# Side-chain changes in a minibinder directed at a Gemella transposase family protein

An arginine, with its long stem and positively charged tip, projects from a helix of the target, a transposase family protein from Gemella. The site around it spans two helical stretches and their adjoining loops, and mixes basic and polar side chains with leucines, an isoleucine and an alanine. The binder is a 93-residue minibinder.

Target sequence: MCNYSKSLKTTLQITDENIKILDKTEKIEINGCIHLVYYGVLEASSSSCPHCGKCEITNNGYRKVKVKMPTISDKSAILYLNKQRFICKDCRKSFTAQTTEVRKNSNTSKNLRAGIIKRLSKENTSKEIAESCAVSTNTVLRIQSDLSKTLERPKTLPYY

Starting binder sequence: DKIFDEIIDLARELLKANSEEEIYKLIIKIAKKMEKYAKVPVDVEKKKKDKKTLEIKFNIKINGDNFTAKFVDKKGRLKFIFFILFILYQLEQ

Structure prediction before any mutation:
């Protein structure tokens, strides 16, 4: 039986009620750097298939993703999020529970991304931002590039 | 959201602006849209410097926290726009 922790969820600043954080933490050291490790489960409410609209859906296992979180006391923080998967009995297509806490096809939480954007608005270099947020310089440059491209062209796709 | 997209469109116009007067007018438009979106006051203050340089201070208070950006010249536009994007993400929480 898994025990869930409301205090760890508050520490991670996660507000999605469909996400539960396990009462389990780990510290790992990689190349002299401490990484804080947390575990969570995303179980979306059963509603309708996003492909056909029918309501006959069943569980189809889980998909584990690694989510980079904002630092805690200057330490890297990682959330392993176990996302519930479903299959529609009618159209036989599968889909995964979604959350606004992490963008589709991204390993960066919304709060970490927001923190990077905040620092980009100040007089910080990409290297300083990467060190402060415990991410690679390439991650910072990629976010900056994505934002610049969005500003150069009209937004045509709501999810991408 | 419609207001979100309007603010982004104004930010695109700000990048293309050629004069300090046009820049100031666009920042005022952004502030007014943000007041409607966030339902909190946005304070915009301008100072004329000795030369032709204009300093614009943009402040918004969200849940008791003040968020301030200063915009001095054309070079600061991108950093100001990143500040606007950060504020929009704060408001969506």
């Amino acid at each position: 039986m898994c025990n869930y922790s409301k205090s760890l969820k508050t520490t991670l600043q996660i507000t999605d009620e469909n996400i539960k954080i396990l009462d389990k933490t780990e510290k790992i050291e990689i190349n002299g750097c401490i990484h804080l490790v947390y575990y969570g489960v995303l179980e979306a409410s059963s509603s309708s298939c996003p492909h056909c609209g029918k309501c006959e859906i069943t569980n189809n296992g889980y998909r584990k993703v690694k989510v980079k979180m904002p630092t805690i006391s200057d330490k890297s923080a990682i959330l392993y999020l176990n996302k519930q998967r479903f299959i529609c009995k009618d159209c036989r297509k599968s889909f995964t529970a979604q959350t606004t806490e992490v963008r589709k096809n991204s390993n960066t939480s919304k709060n970490l991304r927001a923190g990077i954007i905040k620092r980009l608005s100040k007089e910080n270099t990409s290297k300083e931002i990467a060190e402060s947020c415990a991410v690679s310089t390439n991650t910072v440059l990629r976010i900056q590039s994505d934002l610049s491209k969005t500003l150069e062209r009209p937004k045509t796709l709501p999810y991408y | 959201d419609k207001i979100f997209d309007e603010i982004i469109d104004l930010a695109r116009e700000l990048l293309k602006a050629n004069s300090e007067e046009e820049i100031y007018k666009l920042i005022i438009k952004i502030a007014k849209k943000m007041e409607k979106y966030a339902k909190v006051p946005v304070d915009v203050e301008k100072k004329k410097k000795d030369k032709k340089t204009l300093e614009i201070k943009f402040n918004i208070k969200i849940n008791g926290d003040n968020f301030t950006a200063k915009f001095v010249d054309k070079k600061g536009r991108l950093k100001f726009i990143f500040f606007i994007l950060f504020i929009l993400y704060q408001l969506e929480q």

Each trial applies one or more mutations to the best design so far, called the reference, and is judged against it. All structures and effects on binding described here, however plausible, are computed predictions and have not been measured. Mutations always refer to the binder. The first reference is the starting design, which cannot be placed on the target with confidence.

## 1. R12L, F82L and F86E

Together, R12L, F82L and F86E give a poorer predicted binder than the starting design. They remove a positive charge from the binder's first helix and replace two aromatic rings on its third with a leucine and an acid. Neither design has a reliable bound position, so contacts cannot explain the decline, and the mutations are dropped.

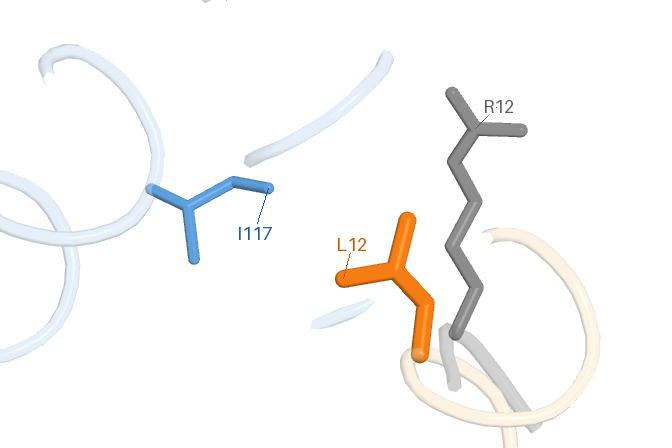
R12L near target I117, with the old binder laid onto the new pose, the old side chain in gray, the new one in orange and the target in blue. Throughout, dashed lines are the polar contacts of just the one model drawn; only those that persist from model to model count as bonds in the text.

## 2. F86M

With F86M alone, predicted binding is weaker. Methionine keeps this third-helix position hydrophobic but exchanges a flat, rigid ring for a flexible chain. The ring's shape may matter, although there is no dependable model of the complex in which to check. F86 stays.

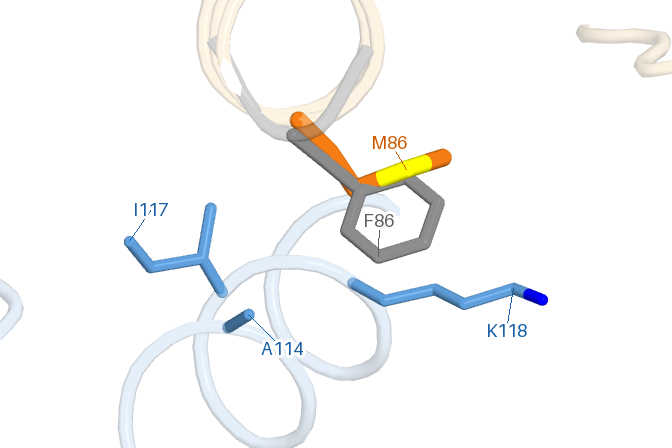
F86M beside target A114, I117 and K118.

## 3. R12D

The R12D variant is expected to be a weaker binder. In the first helix, a long, positive hydrogen-bond donor becomes a short, negative acceptor. The binder's placement remains uncertain, so no particular interaction can be blamed, and the arginine is retained.

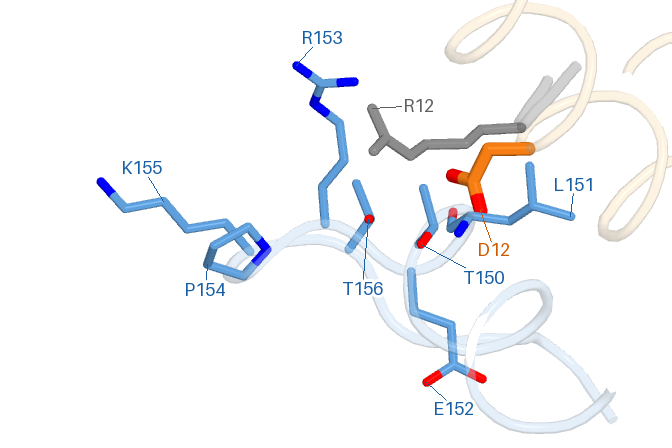
R12D with the target segment from T150 to T156.

## 4. F83S

F83S makes a poorer predicted binder and is discarded. Serine offers far less nonpolar surface than phenylalanine and is generally less favorable within a helix. Either property could count against it in the third helix, but no trustworthy interface is available to distinguish them.

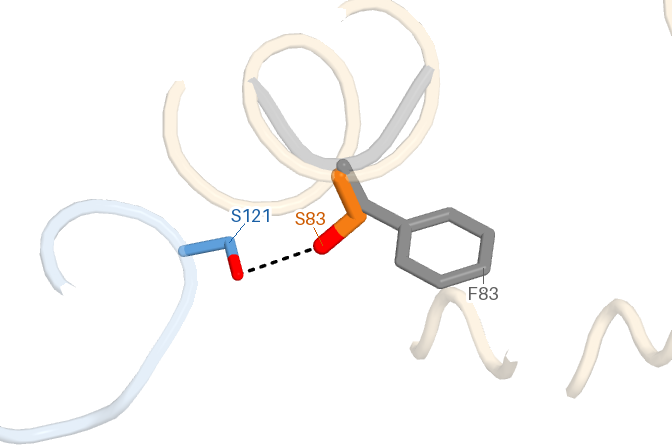
F83S next to target S121.

## 5. L15D, F82L and F86E

Combining L15D with F82L and F86E weakens predicted binding. The third-helix mutations of trial 1 are here joined by an acid in place of a first-helix leucine, and the complex is again poorly defined. The shared pair may be responsible in both trials, but it is not tested alone. The starting design remains the reference.

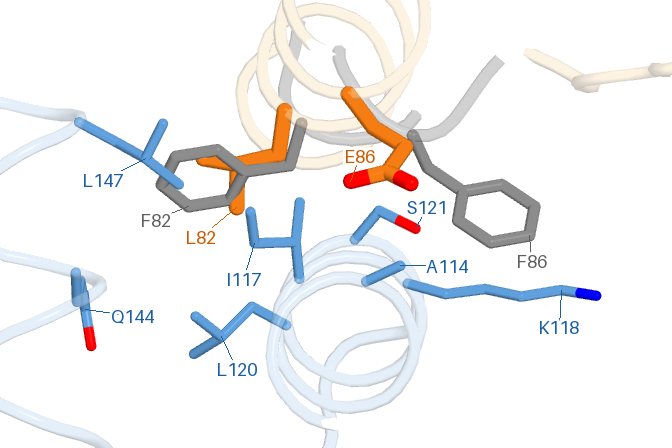
F82L and F86E among target A114, I117, K118, L120, S121, Q144 and L147.

## 6. E13K, L85F and Y89E

The mutations E13K, L85F and Y89E produce a far better predicted binder, which becomes the reference. The binder now takes up a defined position, with its third helix against the target. Its F85 rests on target L147, T150 and L151, a largely nonpolar patch well suited to a phenyl ring. One turn along, E89 forms a salt bridge with target R113 and lies against I117.

K13, in the binder's first helix, makes no consistent contact with the target. The contacts therefore point to positions 85 and 89 as the likelier sources of the gain, but the three mutations arrive together and none can be credited individually.

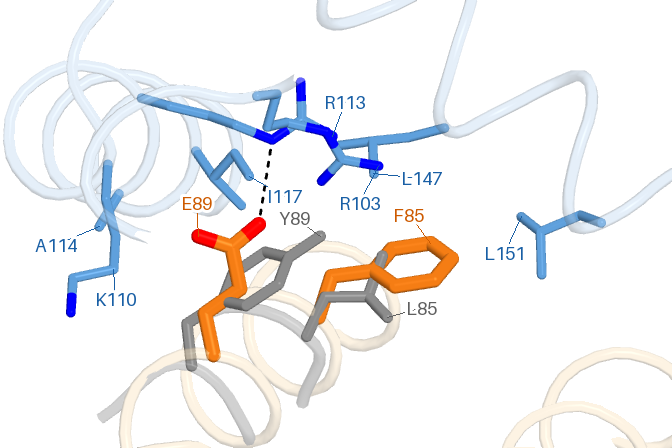
Y89E and L85F with target R103, K110, R113, A114, I117, L147 and L151.

## 7. F85W

Predicted binding is weaker after F85W. Tryptophan keeps the contacts that phenylalanine makes with target L147 and T150, and reaches I117, but it gives up L151. The larger indole seems to fit this patch less well, so added hydrophobic surface is not automatically useful. The reference keeps F85.

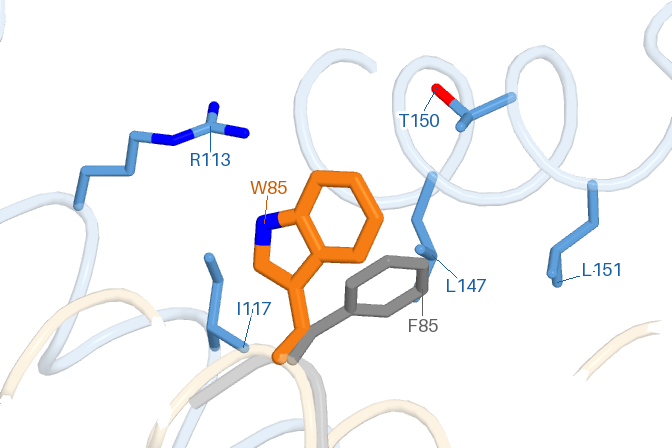
F85W amid target R113, I117, L147, T150 and L151.

## 8. R12W, K79L and F85N

A variant carrying R12W, K79L and F85N is expected to be a much weaker binder and is set aside. In the reference, binder R12 hydrogen-bonds to the target backbone at T150, L151 and R153. Binder K79, in the third helix, lies against target S121, K122 and E123 and bonds to the backbone of K122, while F85 covers the patch around target L147.

The variant can no longer be positioned reliably. Tryptophan cannot reproduce arginine's spread of hydrogen-bond donors, leucine's side chain has none, and asparagine is a small, polar partner for a nonpolar surface. Any of these changes could contribute.

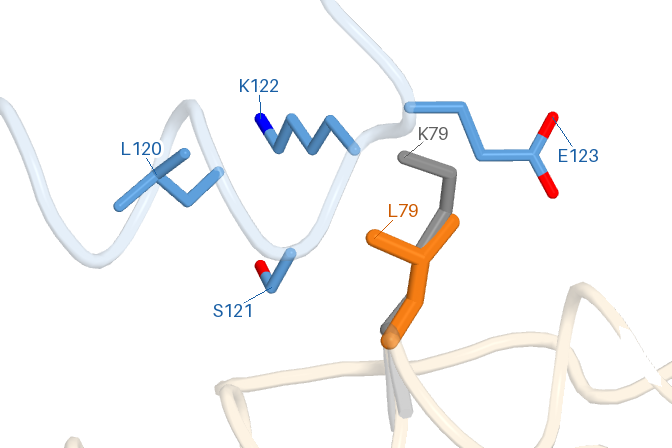
K79L alongside target L120, S121, K122 and E123.

## 9. L78Q

L78Q leaves predicted binding essentially unchanged. This third-helix leucine only grazes target L151, and glutamine finds no lasting partner. The position appears to lie at the margin of the interface, where losing a hydrophobic side chain costs little. The mutation is not carried forward.

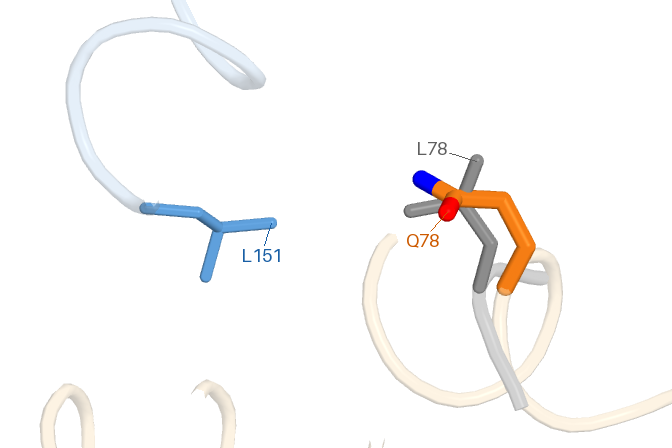
L78Q near target L151.

## 10. K79Y

With K79Y, the design is about as good a predicted binder as the reference, which is retained. Tyrosine still lies against target S121 and E123, but loses lysine's packing and backbone hydrogen bond at K122. Either those interactions contribute little or the ring's broad surface compensates for them.

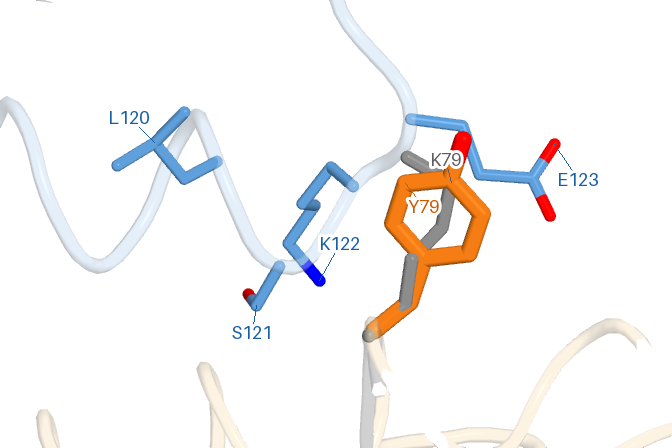
K79Y with the target stretch from L120 to E123.

## 11. F83T, F85W and E89Y

Introducing F83T, F85W and E89Y makes predicted binding far weaker, and none is kept. In the reference, F83 brushes target S121, F85 sits on L147, T150 and L151, and E89 pairs with R113 while touching I117. The variant has no well-defined bound arrangement.

F85W is already unfavorable alone, and the larger decline here suggests a further cost from the other mutations. E89Y restores the bulky residue of the starting design, while F83T puts a branched, polar residue into the helix. Their effects cannot be separated.

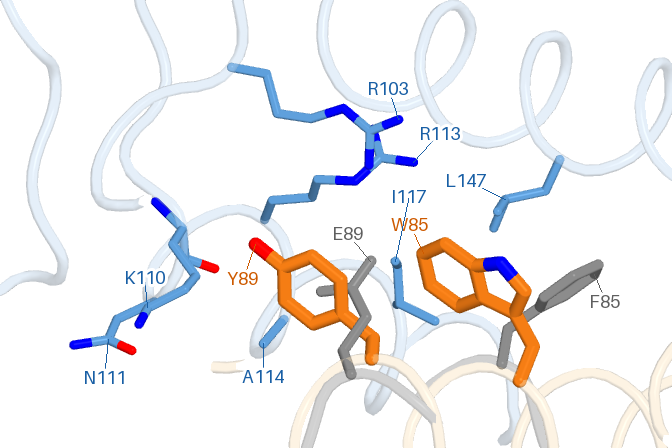
F85W and E89Y, with the variant laid onto the earlier design's pose, near target residues including K110, R113, I117 and L147.

## 12. F82Y

F82Y yields a better predicted binder and is adopted into the reference. Phenylalanine at this third-helix position contacts target L120, S121, Q144 and L147. Tyrosine preserves the packing against L120, S121 and L147 and makes a hydrogen bond to Q144. Elsewhere, binder K79 loses its contact with target E123.

This part of the target offers leucines next to a polar amide. Tyrosine probably suits it because the ring serves the nonpolar surface while the added hydroxyl can engage the glutamine.

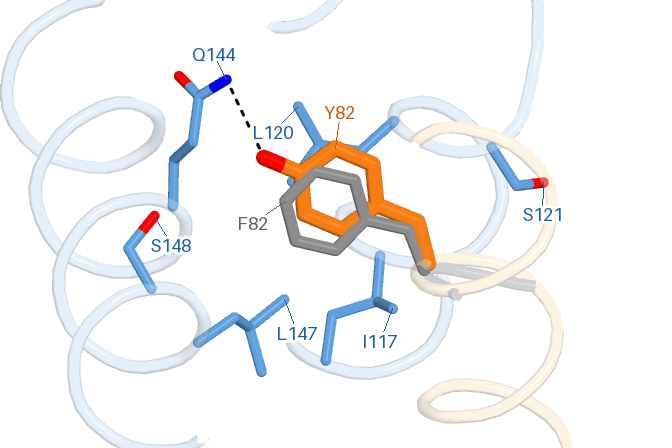
F82Y surrounded by target I117, L120, S121, Q144, L147 and S148.

## 13. F86E

The single mutation F86E gives a far poorer predicted binder and is rejected. Glutamate touches the same target residues as phenylalanine, namely A114, I117 and K118. Binder E89 even gains a salt bridge with target R103 and a contact with A114.

The identity of the neighbors thus does not explain the result, but their chemistry may. Alanine, isoleucine and the stem of a lysine form a nonpolar surface, and a carboxylate placed there would shed water with little in return. The positive charge of target K118 does not suffice to make this a good place for an acid.

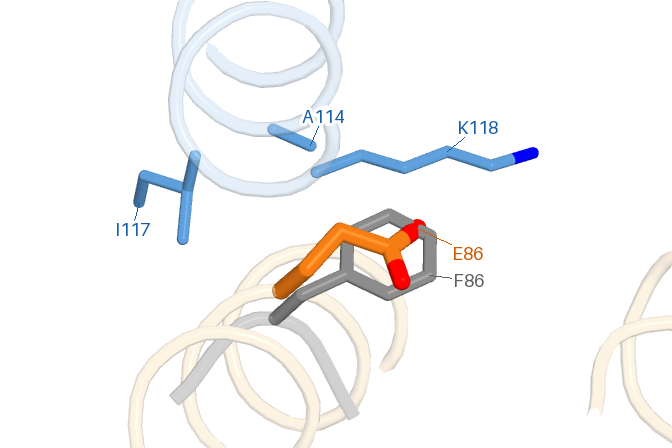
F86E against target A114, I117 and K118.

## 14. K79A, F86W and E89M

Predicted binding holds roughly level with K79A, F86W and E89M, so the reference stands. Alanine at 79 touches target S121 and E123 but lacks the hydrogen bonds that lysine makes, in this reference, to the backbone of L120 and K122. W86 keeps target A114 and K118 and loses I117. M89 gives up the salt bridge and instead lies along target R113, A114 and I117. The bond from binder Y82 to target Q144 also disappears.

New nonpolar packing may offset the lost polar interactions, although no single effect is isolated. In this combination, at least, position 86 accepts another aromatic residue and position 89 needs no charge.

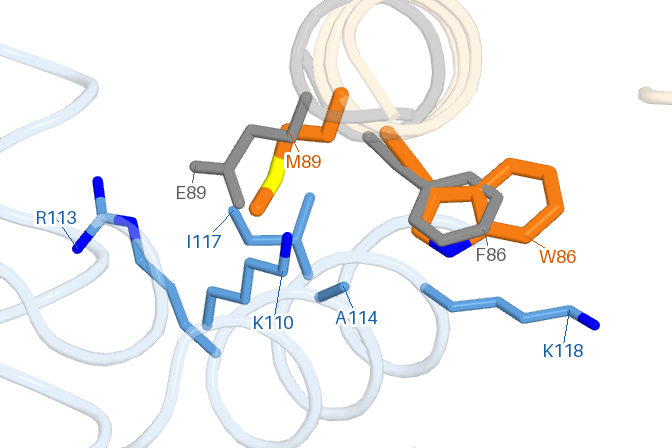
E89M and F86W with target K110, R113, A114, I117 and K118.

## 15. D5F

D5F is expected to bind about as well as the reference and is not retained. The first-helix aspartate has no persistent target contact, whereas phenylalanine reaches target K155. Binder I8 also gains a contact with target L151, but R12 loses its packing on L151 and its hydrogen bond to the T150 backbone. Gains and losses along this helix appear to cancel.

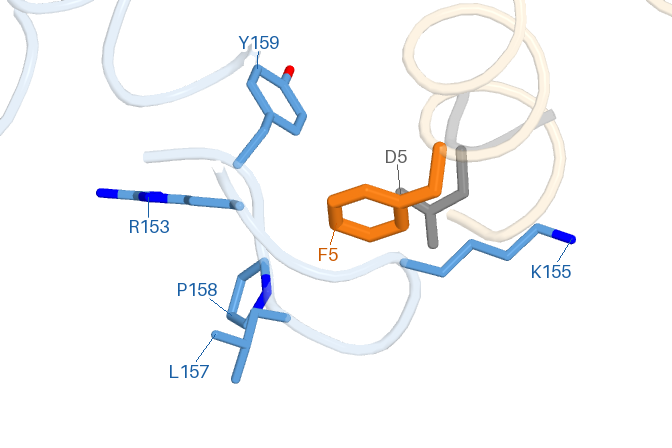
D5F near target R153, K155, L157, P158 and Y159.

## 16. E20F

E20F makes no appreciable difference to predicted binding. The position belongs to the binder's second helix, and neither side chain engages the target consistently. A ring with no surface to cover presumably has nothing to add, and E20 stays.

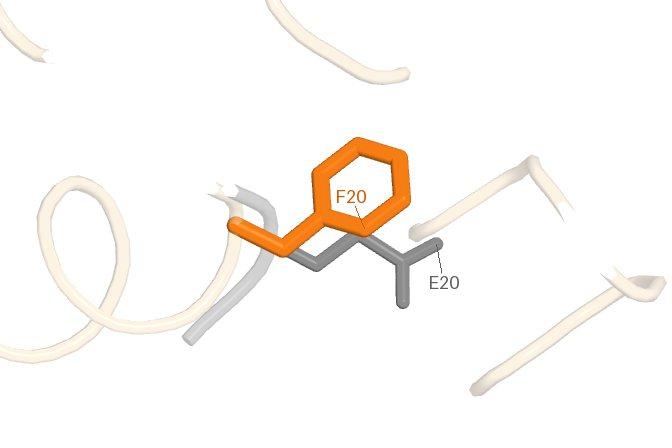
E20F, with no target residue close enough to be drawn.

## 17. I8Q, L78F and Q93Y

The combination of I8Q, L78F and Q93Y is expected to be a far weaker binder and is dropped. In the first helix, I8 rests on target T150, which glutamine only skims. Neither residue at 78 holds a target contact. At the binder's C-terminus, Q93 lightly touches target K110, whereas tyrosine settles against both K110 and T100. Elsewhere, binder E89 gains a salt bridge with target R103, and F85 loses T150.

Looser packing around target T150 is a plausible cause, though the responsible mutation is not isolated. As in trial 13, an extra salt bridge accompanies a large predicted loss.

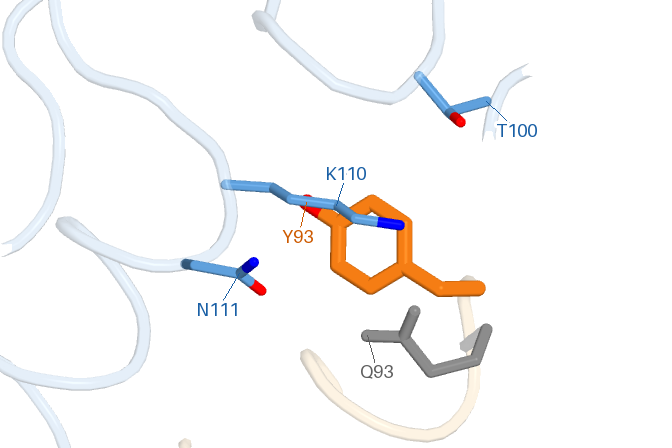
Q93Y beside target T100, K110 and N111.

## 18. E89T

E89T strengthens predicted binding, and the variant becomes the reference. Glutamate's salt bridge with target R113 and its packing on I117 give way to light contacts with R113, A114 and I117. These contacts do not account for the gain. One possibility is that the salt bridge scarcely repays the cost of ordering and partly desolvating glutamate, a cost that a small, neutral residue reduces. That would agree with the tolerance of methionine in trial 14, while tyrosine, although neutral, may be too bulky.

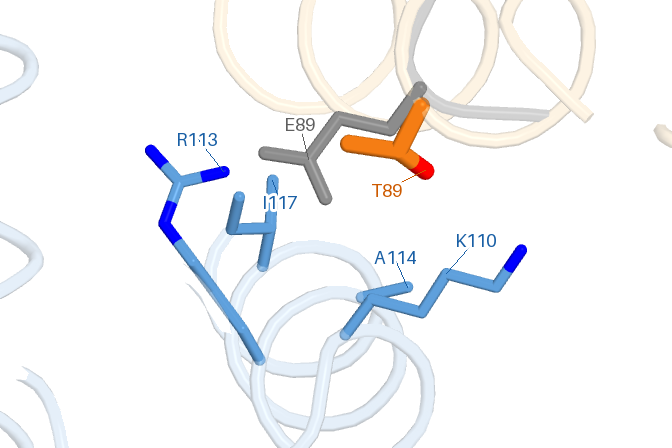
E89T with target K110, R113, A114 and I117.

## The resulting design and the preferences of the site

The best design overall is that of trial 18, which differs from the start by E13K, F82Y, L85F and Y89T. It is a far better predicted binder than the starting design, and its interface is modelled with confidence.

Final binder sequence: DKIFDEIIDLARKLLKANSEEEIYKLIIKIAKKMEKYAKVPVDVEKKKKDKKTLEIKFNIKINGDNFTAKFVDKKGRLKFIYFIFFILTQLEQ

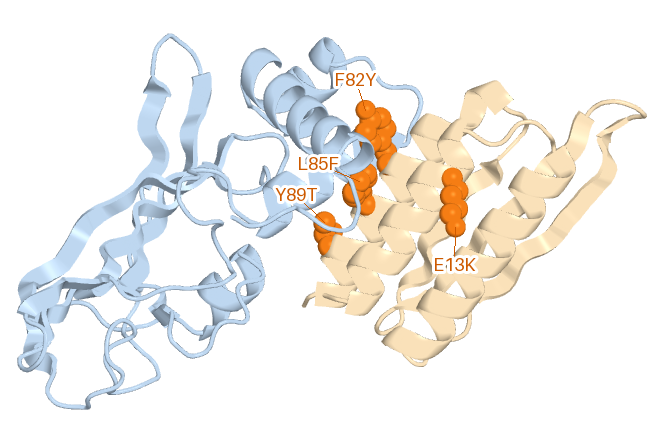
The whole final complex, with the target in pale blue, the binder in pale orange and the side chains that differ from the start as orange spheres.

The predictions favor an aromatic face on the binder's third helix, carried by positions 82, 85 and 86. Tyrosine is preferred at 82, where it covers target L120, S121 and L147 and hydrogen-bonds to Q144. Phenylalanine is preferred at 85, against target L147, T150 and L151, with binder I81 adding to the packing on L151. Position 86 favors a nonpolar ring over target A114, I117 and K118.

Polar contacts border this core. Binder R12 bonds to the target backbone at T150, L151 and R153, K79 to the backbone of K122, and Q93 to N111. Their individual worth is less certain, and K79 can give way to tyrosine with little predicted effect. At 89, small, neutral threonine is favored over glutamate, despite the nearby target R113.

The predictions argue against an acid at 86, against enlarging F85 to tryptophan, and, more tentatively, against tyrosine at 89 or loosening the packing on target T150. Extra rings at 5 or 20 bring no predicted benefit. On this basic surface, they favor well-fitted rings on the nonpolar patches over acids placed merely to match the target's charge.